Engineer: What is the target?

Analyst: A DUF4936 family protein from a Burkholderiales bacterium, possibly just one domain of it. The site spans two helical stretches and a loop, mixing hydrophobic and charged side chains.

Engineer: The target sequence is: MNAPSYFVWYRLAGDACEARSAVTAMMLDVAIDCGVVGRLMKRADDPSTWMEVYEAVDDPDAFEHALAEALARHGTADYADGGRHVERFVACGALDGE

The starting nanobody, numbered sequentially rather than by an antibody scheme, is: QVQLQESGGGLVQAGDSLRLSCTTSGSSLDRKNMGWFRQAPGEEREFGASITSDGSTNYADSVKGRFTISRDNAKNTVYLQMNSLKAEDTAVYYCAARDVSPPGRGTRSTYWGQGTQVTVSS

Computed backbone of the complex, before any changes:
Amino acid sequence: MNAPSYFVWYRLAGDACEARSAVTAMMLDVAIDCGVVGRLMKRADDPSTWMEVYEAVDDPDAFEHALAEALARHGTADYADGGRHVERFVACGALDGE
Amino acid sequence: QVQLQESGGGLVQAGDSLRLSCTTSGSSLDRKNMGWFRQAPGEEREFGASITSDGSTNYADSVKGRFTISRDNAKNTVYLQMNSLKAEDTAVYYCAARDVSPPGRGTRSTYWGQGTQVTVSS
């Protein structure tokens, strides 16, 4: 099974500058603890929808623990109206033969 | 109280090497995950490299193969060896630390140094 990638999306609640600062600080903590570097994006046709992307996570248990701790530390969930929606994807192995 | 002090920054030419040091006081390194981050003018602080307490290393794609993080726990010091420097590497470089502890109640602090300026001219 290939290393999963994590896509975390939510509708932004509250101040965008404060939310960006909280998410950034959360991502720095995760990078220190497990080396997974996040990217923050917004939906092109709905800029109030944000997505955090964490690609090819080699140790999902360590990553999920680090993210949960950093989320709690920085209060990042407060900026996600209706909650944070997490999706996990793995590479399509059949395409690797091309 | 944990304090981090970076050193080794300066002005260099593209293609040069620099070695940054981060010395801790007030606590030992043996139970800490350590990282180097950088912040260019007008940009957010970004990850460069990390080294866990057990020695595992991670690098941002932009520095992989050129930068090497290492630790010397006896000297309470973490190093960043920066080779083949580019103008794009110009930034303030920050050392950061997080305690490694068992899962528990509450959250752990992140300790940051004051930063050291690295300027790479072409």

How does it sit?

Analyst: Its framework residues Phe37, Phe47 and Trp112 cover target Leu28, Ala31, Ile32 and Val37, while CDR3 reaches target Asp29, Asp33, Glu69 and Arg73. Every structure and binding outcome here is computed, not measured. Each trial is compared with the parent, the best design so far.

Engineer: The first trial changes Ser50 to Trp in CDR2, and Arg98 to Lys and Ser109 to Glu in CDR3. Ser50 touches target Ile32, Arg98 forms salt bridges with target Asp29, Asp33 and Glu69, and Ser109 grazes target Arg73. Beneficial, detrimental or neutral?

Analyst: Strongly detrimental, by prediction. No reliable pose emerges. Tryptophan may crowd target Ile32, and lysine may not replace arginine's broad charged tip, but neither is tested alone.

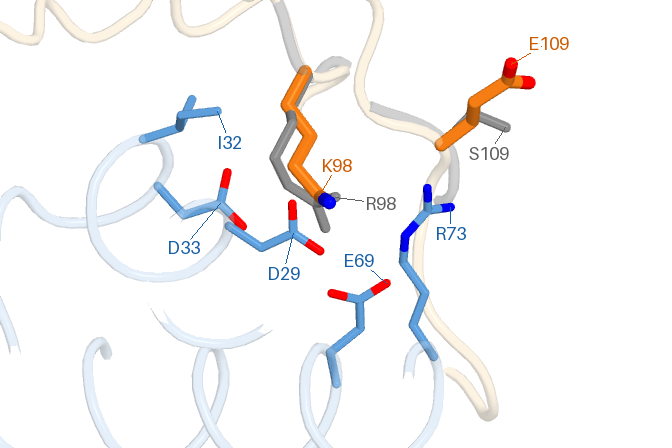
Arg98 to Lys and Ser109 to Glu overlaid near target Asp29, Asp33, Glu69 and Arg73, with old side chains gray, new ones orange and target residues blue. Only one of the repeated predictions is pictured each time, with dashes for its possible hydrogen bonds; some don't hold up in repeat predictions, and the text doesn't count them.

Engineer: Next, Asn58 to Ser in CDR2, with Pro103 to Leu and Thr107 to Ile in CDR3. Asn58 meets target Gly35, Pro103 skims target His65, and Thr107 rests against target Ala72 and Arg73. What is the expected outcome?

Analyst: Probably unchanged binding, so the parent stays. Ser58 and Ile107 make only faint contacts, and Leu103 none that lasts. Nanobody Thr110 gains a hydrogen bond to target Arg73 while nanobody Arg108 loses one to target Glu69, perhaps an even trade.

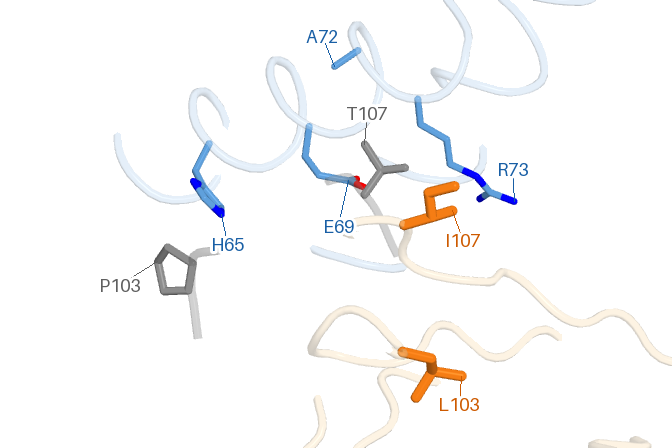
Thr107 to Ile and Pro103 to Leu, with target His65, Glu69, Ala72 and Arg73.

Engineer: Pro103 to Thr and Arg105 to Pro, both in CDR3. Pro103 skims target His65, and Arg105 has no stable contact. Is binding unchanged?

Analyst: No, predicted binding goes up, and this becomes the parent. Thr103 has no lasting contact, Pro105 just reaches target Ala72, and nanobody Thr107 and Arg108 lose contacts. That doesn't explain the gain, though moving the proline may favor a better loop shape.

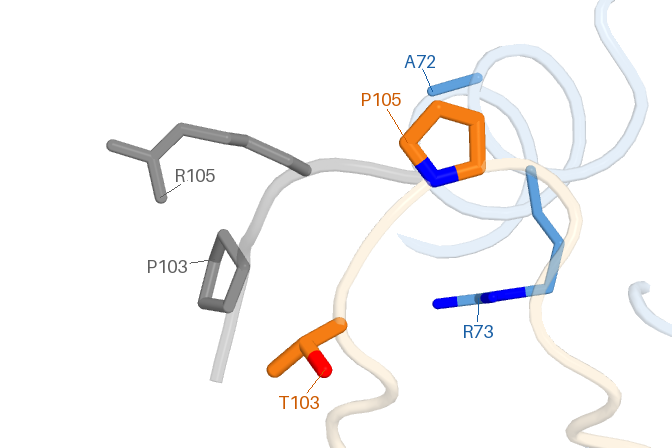
Pro103 to Thr and Arg105 to Pro, with target Ala72 and Arg73.

Engineer: Ala96 to Met and Thr103 to Ser. Ala96, at the base of CDR3, lies against target Ile32, while Thr103 has no stable partner. Is that neutral?

Analyst: No, it's predicted to be very detrimental, with no dependable pose. Methionine may disturb the fit around target Ile32, though the serine could contribute.

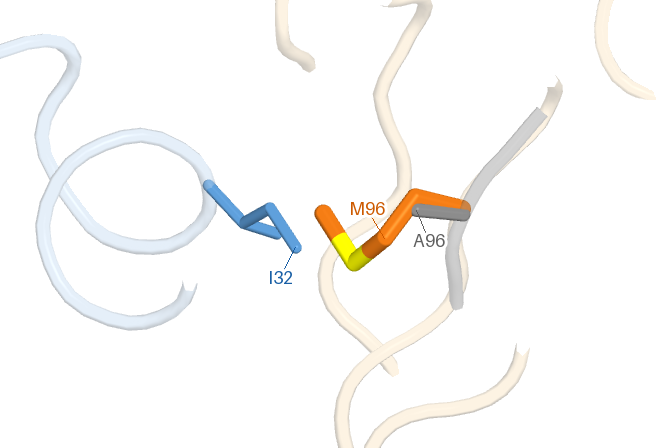
Ala96 to Met, overlaid beside target Ile32.

Engineer: Ser50 to Gly and Ser109 to Met. In this parent, Ser50 touches target Ile32 and hydrogen-bonds to its backbone, and Ser109 leans on target Arg73. How would you describe the impact?

Analyst: Negative, most likely. Gly50 loses both interactions, and Met109 only brushes target Arg73. Removing the hydroxyl that holds the target's backbone is a plausible cost.

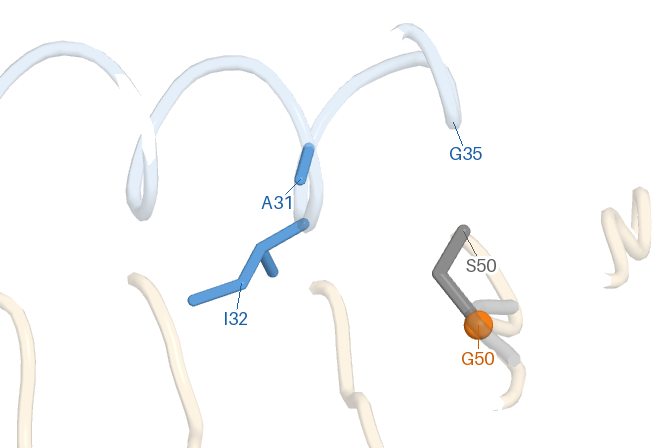
Ser50 to Gly, with target Ala31, Ile32 and Gly35.

Engineer: Asn58 to Leu and Pro105 to Met, replacing a contact with target Gly35 and a faint one with target Ala72. Which label fits?

Analyst: Detrimental in the prediction, by a wide margin. Leu58 hardly reaches target Gly35, and Met105 has no lasting contact. Serine at 58 also made little contact yet seemed tolerated, so losing the proline's rigidity may matter more.

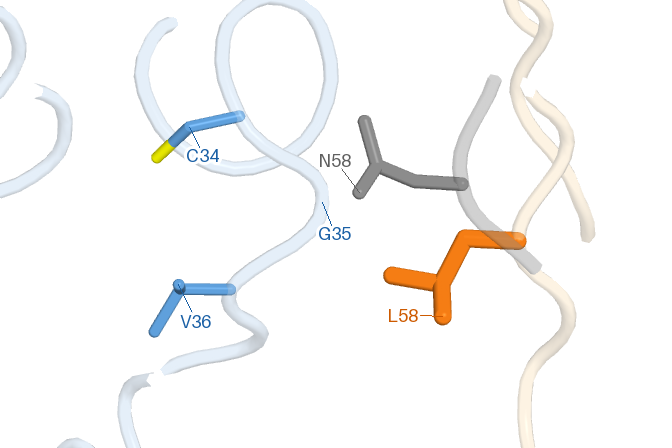
Asn58 to Leu, with target Cys34, Gly35 and Val36.

Engineer: Now Gly35 to Ile in CDR1, Thr52 to Asn in CDR2 and Pro102 to Trp in CDR3. The nanobody's Gly35 grazes target Ile32, Thr52 grazes target Asp33, and Pro102 has no stable contact. What do you expect?

Analyst: Probably much diminished binding, with no convincing pose. Isoleucine may take space that target Ile32 needs, or tryptophan may crowd the neighboring helix.

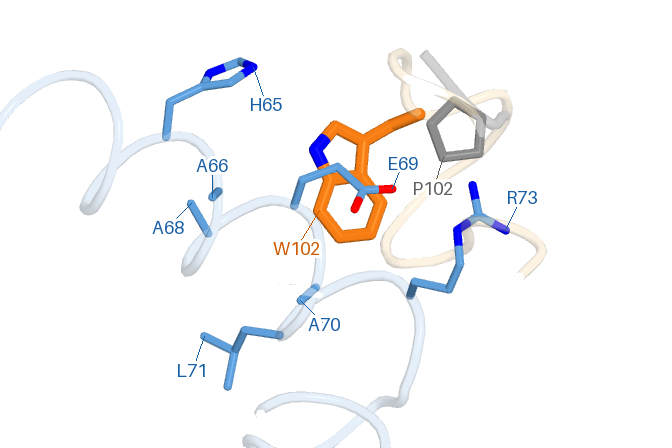
Pro102 to Trp, overlaid near target His65, Glu69 and Arg73.

Engineer: Gly106 to Leu and Ser109 to Thr in CDR3. Both sit by target Arg73, the serine more snugly. Does binding stay the same?

Analyst: No, predicted binding falls sharply. Leu106 loses contact and Thr109 keeps little, although nanobody Thr107 now meets target Arg73. The loop may need a backbone turn that glycine makes easily.

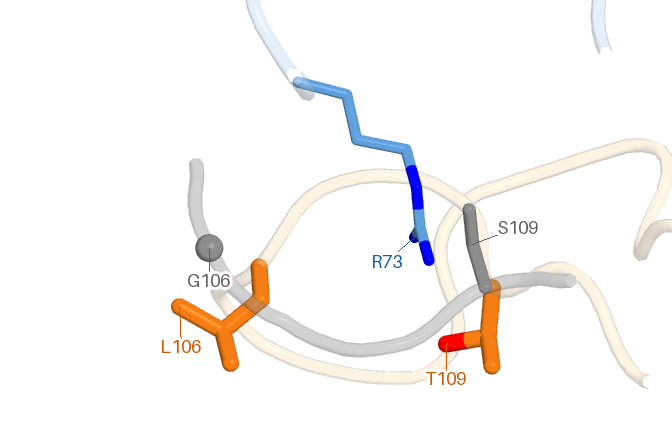
Gly106 to Leu and Ser109 to Thr, with target Arg73.

Engineer: Ser109 to Thr again, now with Ser50 to Thr. These serines contact target Arg73 and Ile32, respectively. Is the change neutral?

Analyst: No, it's modelled as detrimental. Thr50 touches target Ala31 and Ile32 but loses the backbone hydrogen bond, and Thr109 loosens on target Arg73. Nanobody Asn33 shifts to the target's backbone, while nanobody Phe37 and Glu44 lose contacts. Even an extra methyl may unsettle this fit.

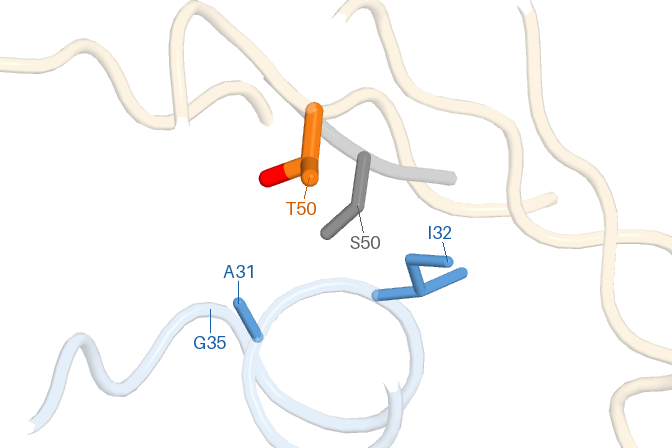
Ser50 to Thr, with target Ala31, Ile32 and Gly35.

Engineer: Asn33 to Arg in CDR1, with Ala96 to Gly. Asn33 hydrogen-bonds to target Asp33, and Ala96 touches target Ile32. What is the impact?

Analyst: Very negative, most likely, and no trustworthy pose forms. Arginine complements aspartate in charge but may be too long here, while glycine removes a methyl beside target Ile32.

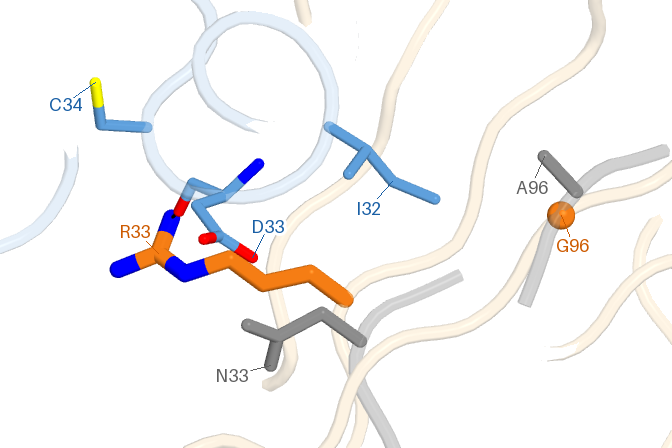
Asn33 to Arg and Ala96 to Gly, with target Ile32, Asp33 and Cys34.

Engineer: Ala96 to Tyr and Arg98 to Pro. Both touch target Ile32, and Arg98 also supplies its salt bridges. Beneficial, detrimental or neutral?

Analyst: Detrimental, as predicted. The pose shifts, with Tyr96 against target Leu28 and Ile32 and hydrogen-bonded to target Asp29. Pro98 still touches target Asp29 and Ile32 but forms no salt bridges. Bulk can fit at 96, then, but apparently doesn't repay the lost charge pairing.

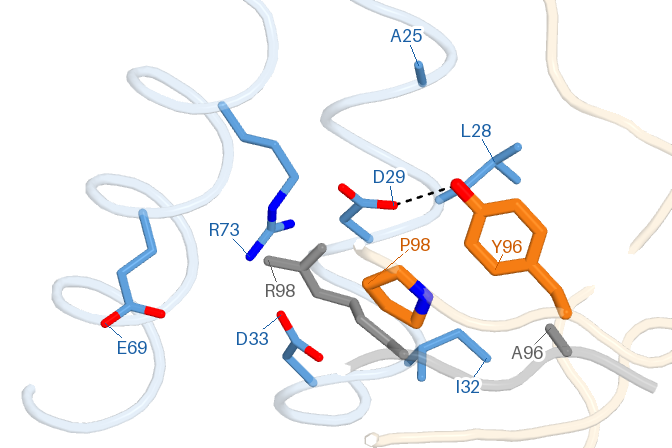
Ala96 to Tyr and Arg98 to Pro, with target Leu28, Asp29, Ile32 and Asp33.

Engineer: Arg98 to Asp and Pro105 to Ser. Arg98 faces the target's acidic cluster, and Pro105 skims target Ala72. What is the expected outcome?

Analyst: Probably far weaker binding, and the pose becomes unreliable. Aspartate would likely repel target Asp29, Asp33 and Glu69, and the loop also loses a proline.

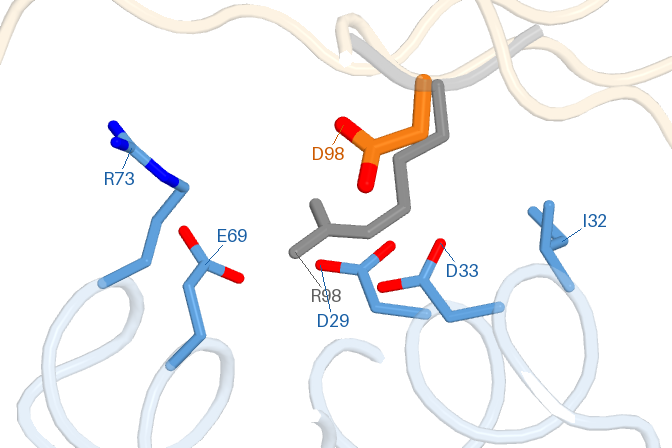
Arg98 to Asp, overlaid near target Asp29, Asp33 and Glu69.

Engineer: Asn33 to Ser, Pro102 to Ala and Gly106 to Ser. Asn33 bonds to target Asp33, Pro102 has no stable partner, and Gly106 grazes target Arg73. Is binding unchanged?

Analyst: No, it drops steeply in the prediction. Ser33 loses the hydrogen bond, perhaps being too short. Ala102 brushes target Arg73, Ser106 leaves it, and nanobody Arg98 loses its bridge to target Glu69. The blame may be shared.

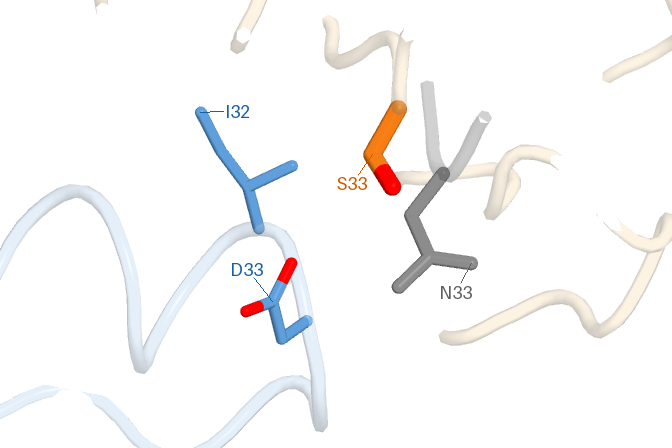
Asn33 to Ser, with target Ile32 and Asp33.

Engineer: Gly106 to Pro and Ser109 to Asn, the two neighbors of target Arg73 again. Is this neutral?

Analyst: No, it's predicted to be detrimental. Both new residues only graze target Arg73. The looser contact at 109, or a more constrained backbone at 106, could account for it.

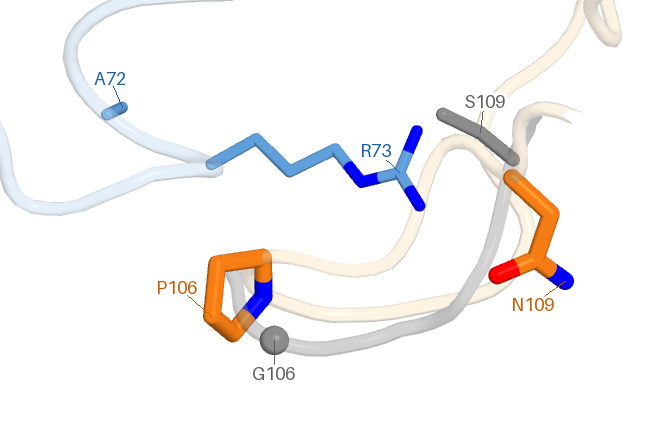
Gly106 to Pro and Ser109 to Asn, with target Ala72 and Arg73.

Engineer: Met34 to Ile in CDR1, with Pro102 to Val and Pro105 to Ala. Met34 skims target Ile32, Pro105 skims target Ala72, and Pro102 has no stable contact. How would you describe the impact?

Analyst: Negative, most likely. Ile34 keeps its faint contact, Val102 and Ala105 have none that lasts, and nanobody Ser50 sits less closely against target Ile32. Losing two prolines may slacken CDR3.

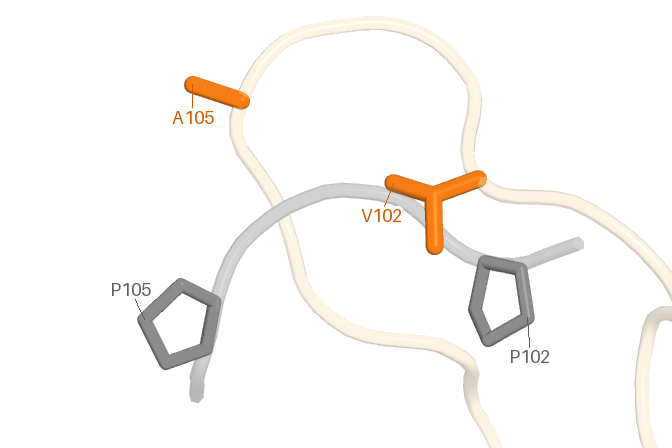
Pro102 to Val and Pro105 to Ala, with no target residue near enough to draw.

Engineer: Asn58 to Tyr and Gly104 to Ser. Asn58 meets target Gly35, while Gly104 in CDR3 has no stable contact. Which label?

Analyst: Beneficial, by prediction, and both mutations enter the parent. Tyr58 covers target Cys34 and Gly35, and Ser104 gains a backbone hydrogen bond with target Arg73, although nanobody Ala96 loses its contact with target Ile32. A flat ring plausibly suits the exposed backbone of a glycine loop, but either mutation could be responsible.

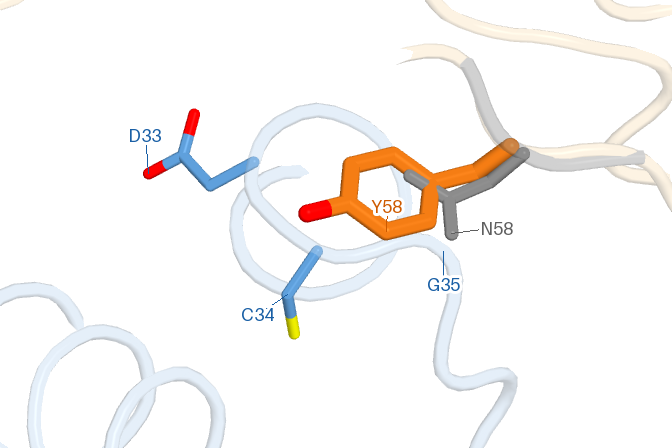
Asn58 to Tyr, with target Asp33, Cys34 and Gly35.

Engineer: Ser56 to Thr in CDR2, with Pro102 to Val and Thr110 to Val in CDR3. Ser56 has no stable contact, Pro102 now rests against target Arg73, and Thr110 hydrogen-bonds to target Asp29. What do you expect?

Analyst: Probably improved binding, so all three carry forward. Val110 trades the hydrogen bond for contact with target Leu28 and Ile32. Thr56 has no lasting contact, Val102 only brushes target Arg73, and nanobody Glu44 loses its salt bridge to target Arg20. Extra hydrophobic cover from Val110 is the likeliest explanation, though it isn't isolated.

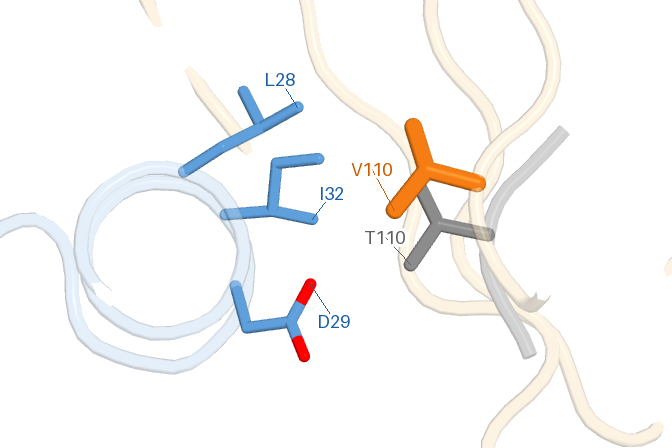
Thr110 to Val, with target Leu28, Asp29 and Ile32.

Engineer: Which design comes out best?

Analyst: That one, with a confidently modelled interface and far better predicted binding than the start. It carries Thr56, Tyr58, Val102, Thr103, Ser104, Pro105 and Val110.

Its sequence is: QVQLQESGGGLVQAGDSLRLSCTTSGSSLDRKNMGWFRQAPGEEREFGASITSDGTTYYADSVKGRFTISRDNAKNTVYLQMNSLKAEDTAVYYCAARDVSVTSPGTRSVYWGQGTQVTVSS

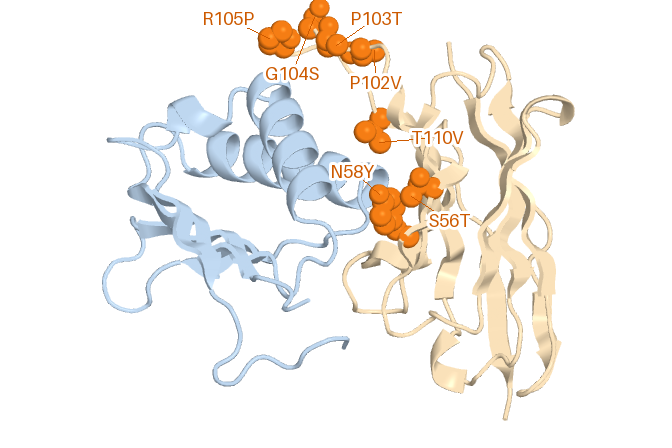
The final complex, with the target pale blue, the nanobody pale orange and side chains that differ from the start as orange spheres.

Engineer: So what does this target want from a binder?

Analyst: The predictions favor hydrophobic cover over target Leu28 and Ile32, supplied by nanobody Phe37, Val110 and Trp112, and aromatic rings along the target's Cys34 to Val37 loop, supplied by Phe47 and Tyr58. They favor precise polar partners too: nanobody Ser50 for the backbone of target Ile32, and Asn33 and Arg98 for target Asp33. In CDR3 they favor Pro105, Ser109 and Gly106, whose backbone finally hydrogen-bonds to that of target Arg73.

Mutations always come in groups, so individual credit is uncertain. Still, the predictions argue against replacing that proline, serine or glycine, changing nanobody Asn33 or Ala96, resizing Ser50, or swapping out Arg98, especially for an acid facing the target's aspartates.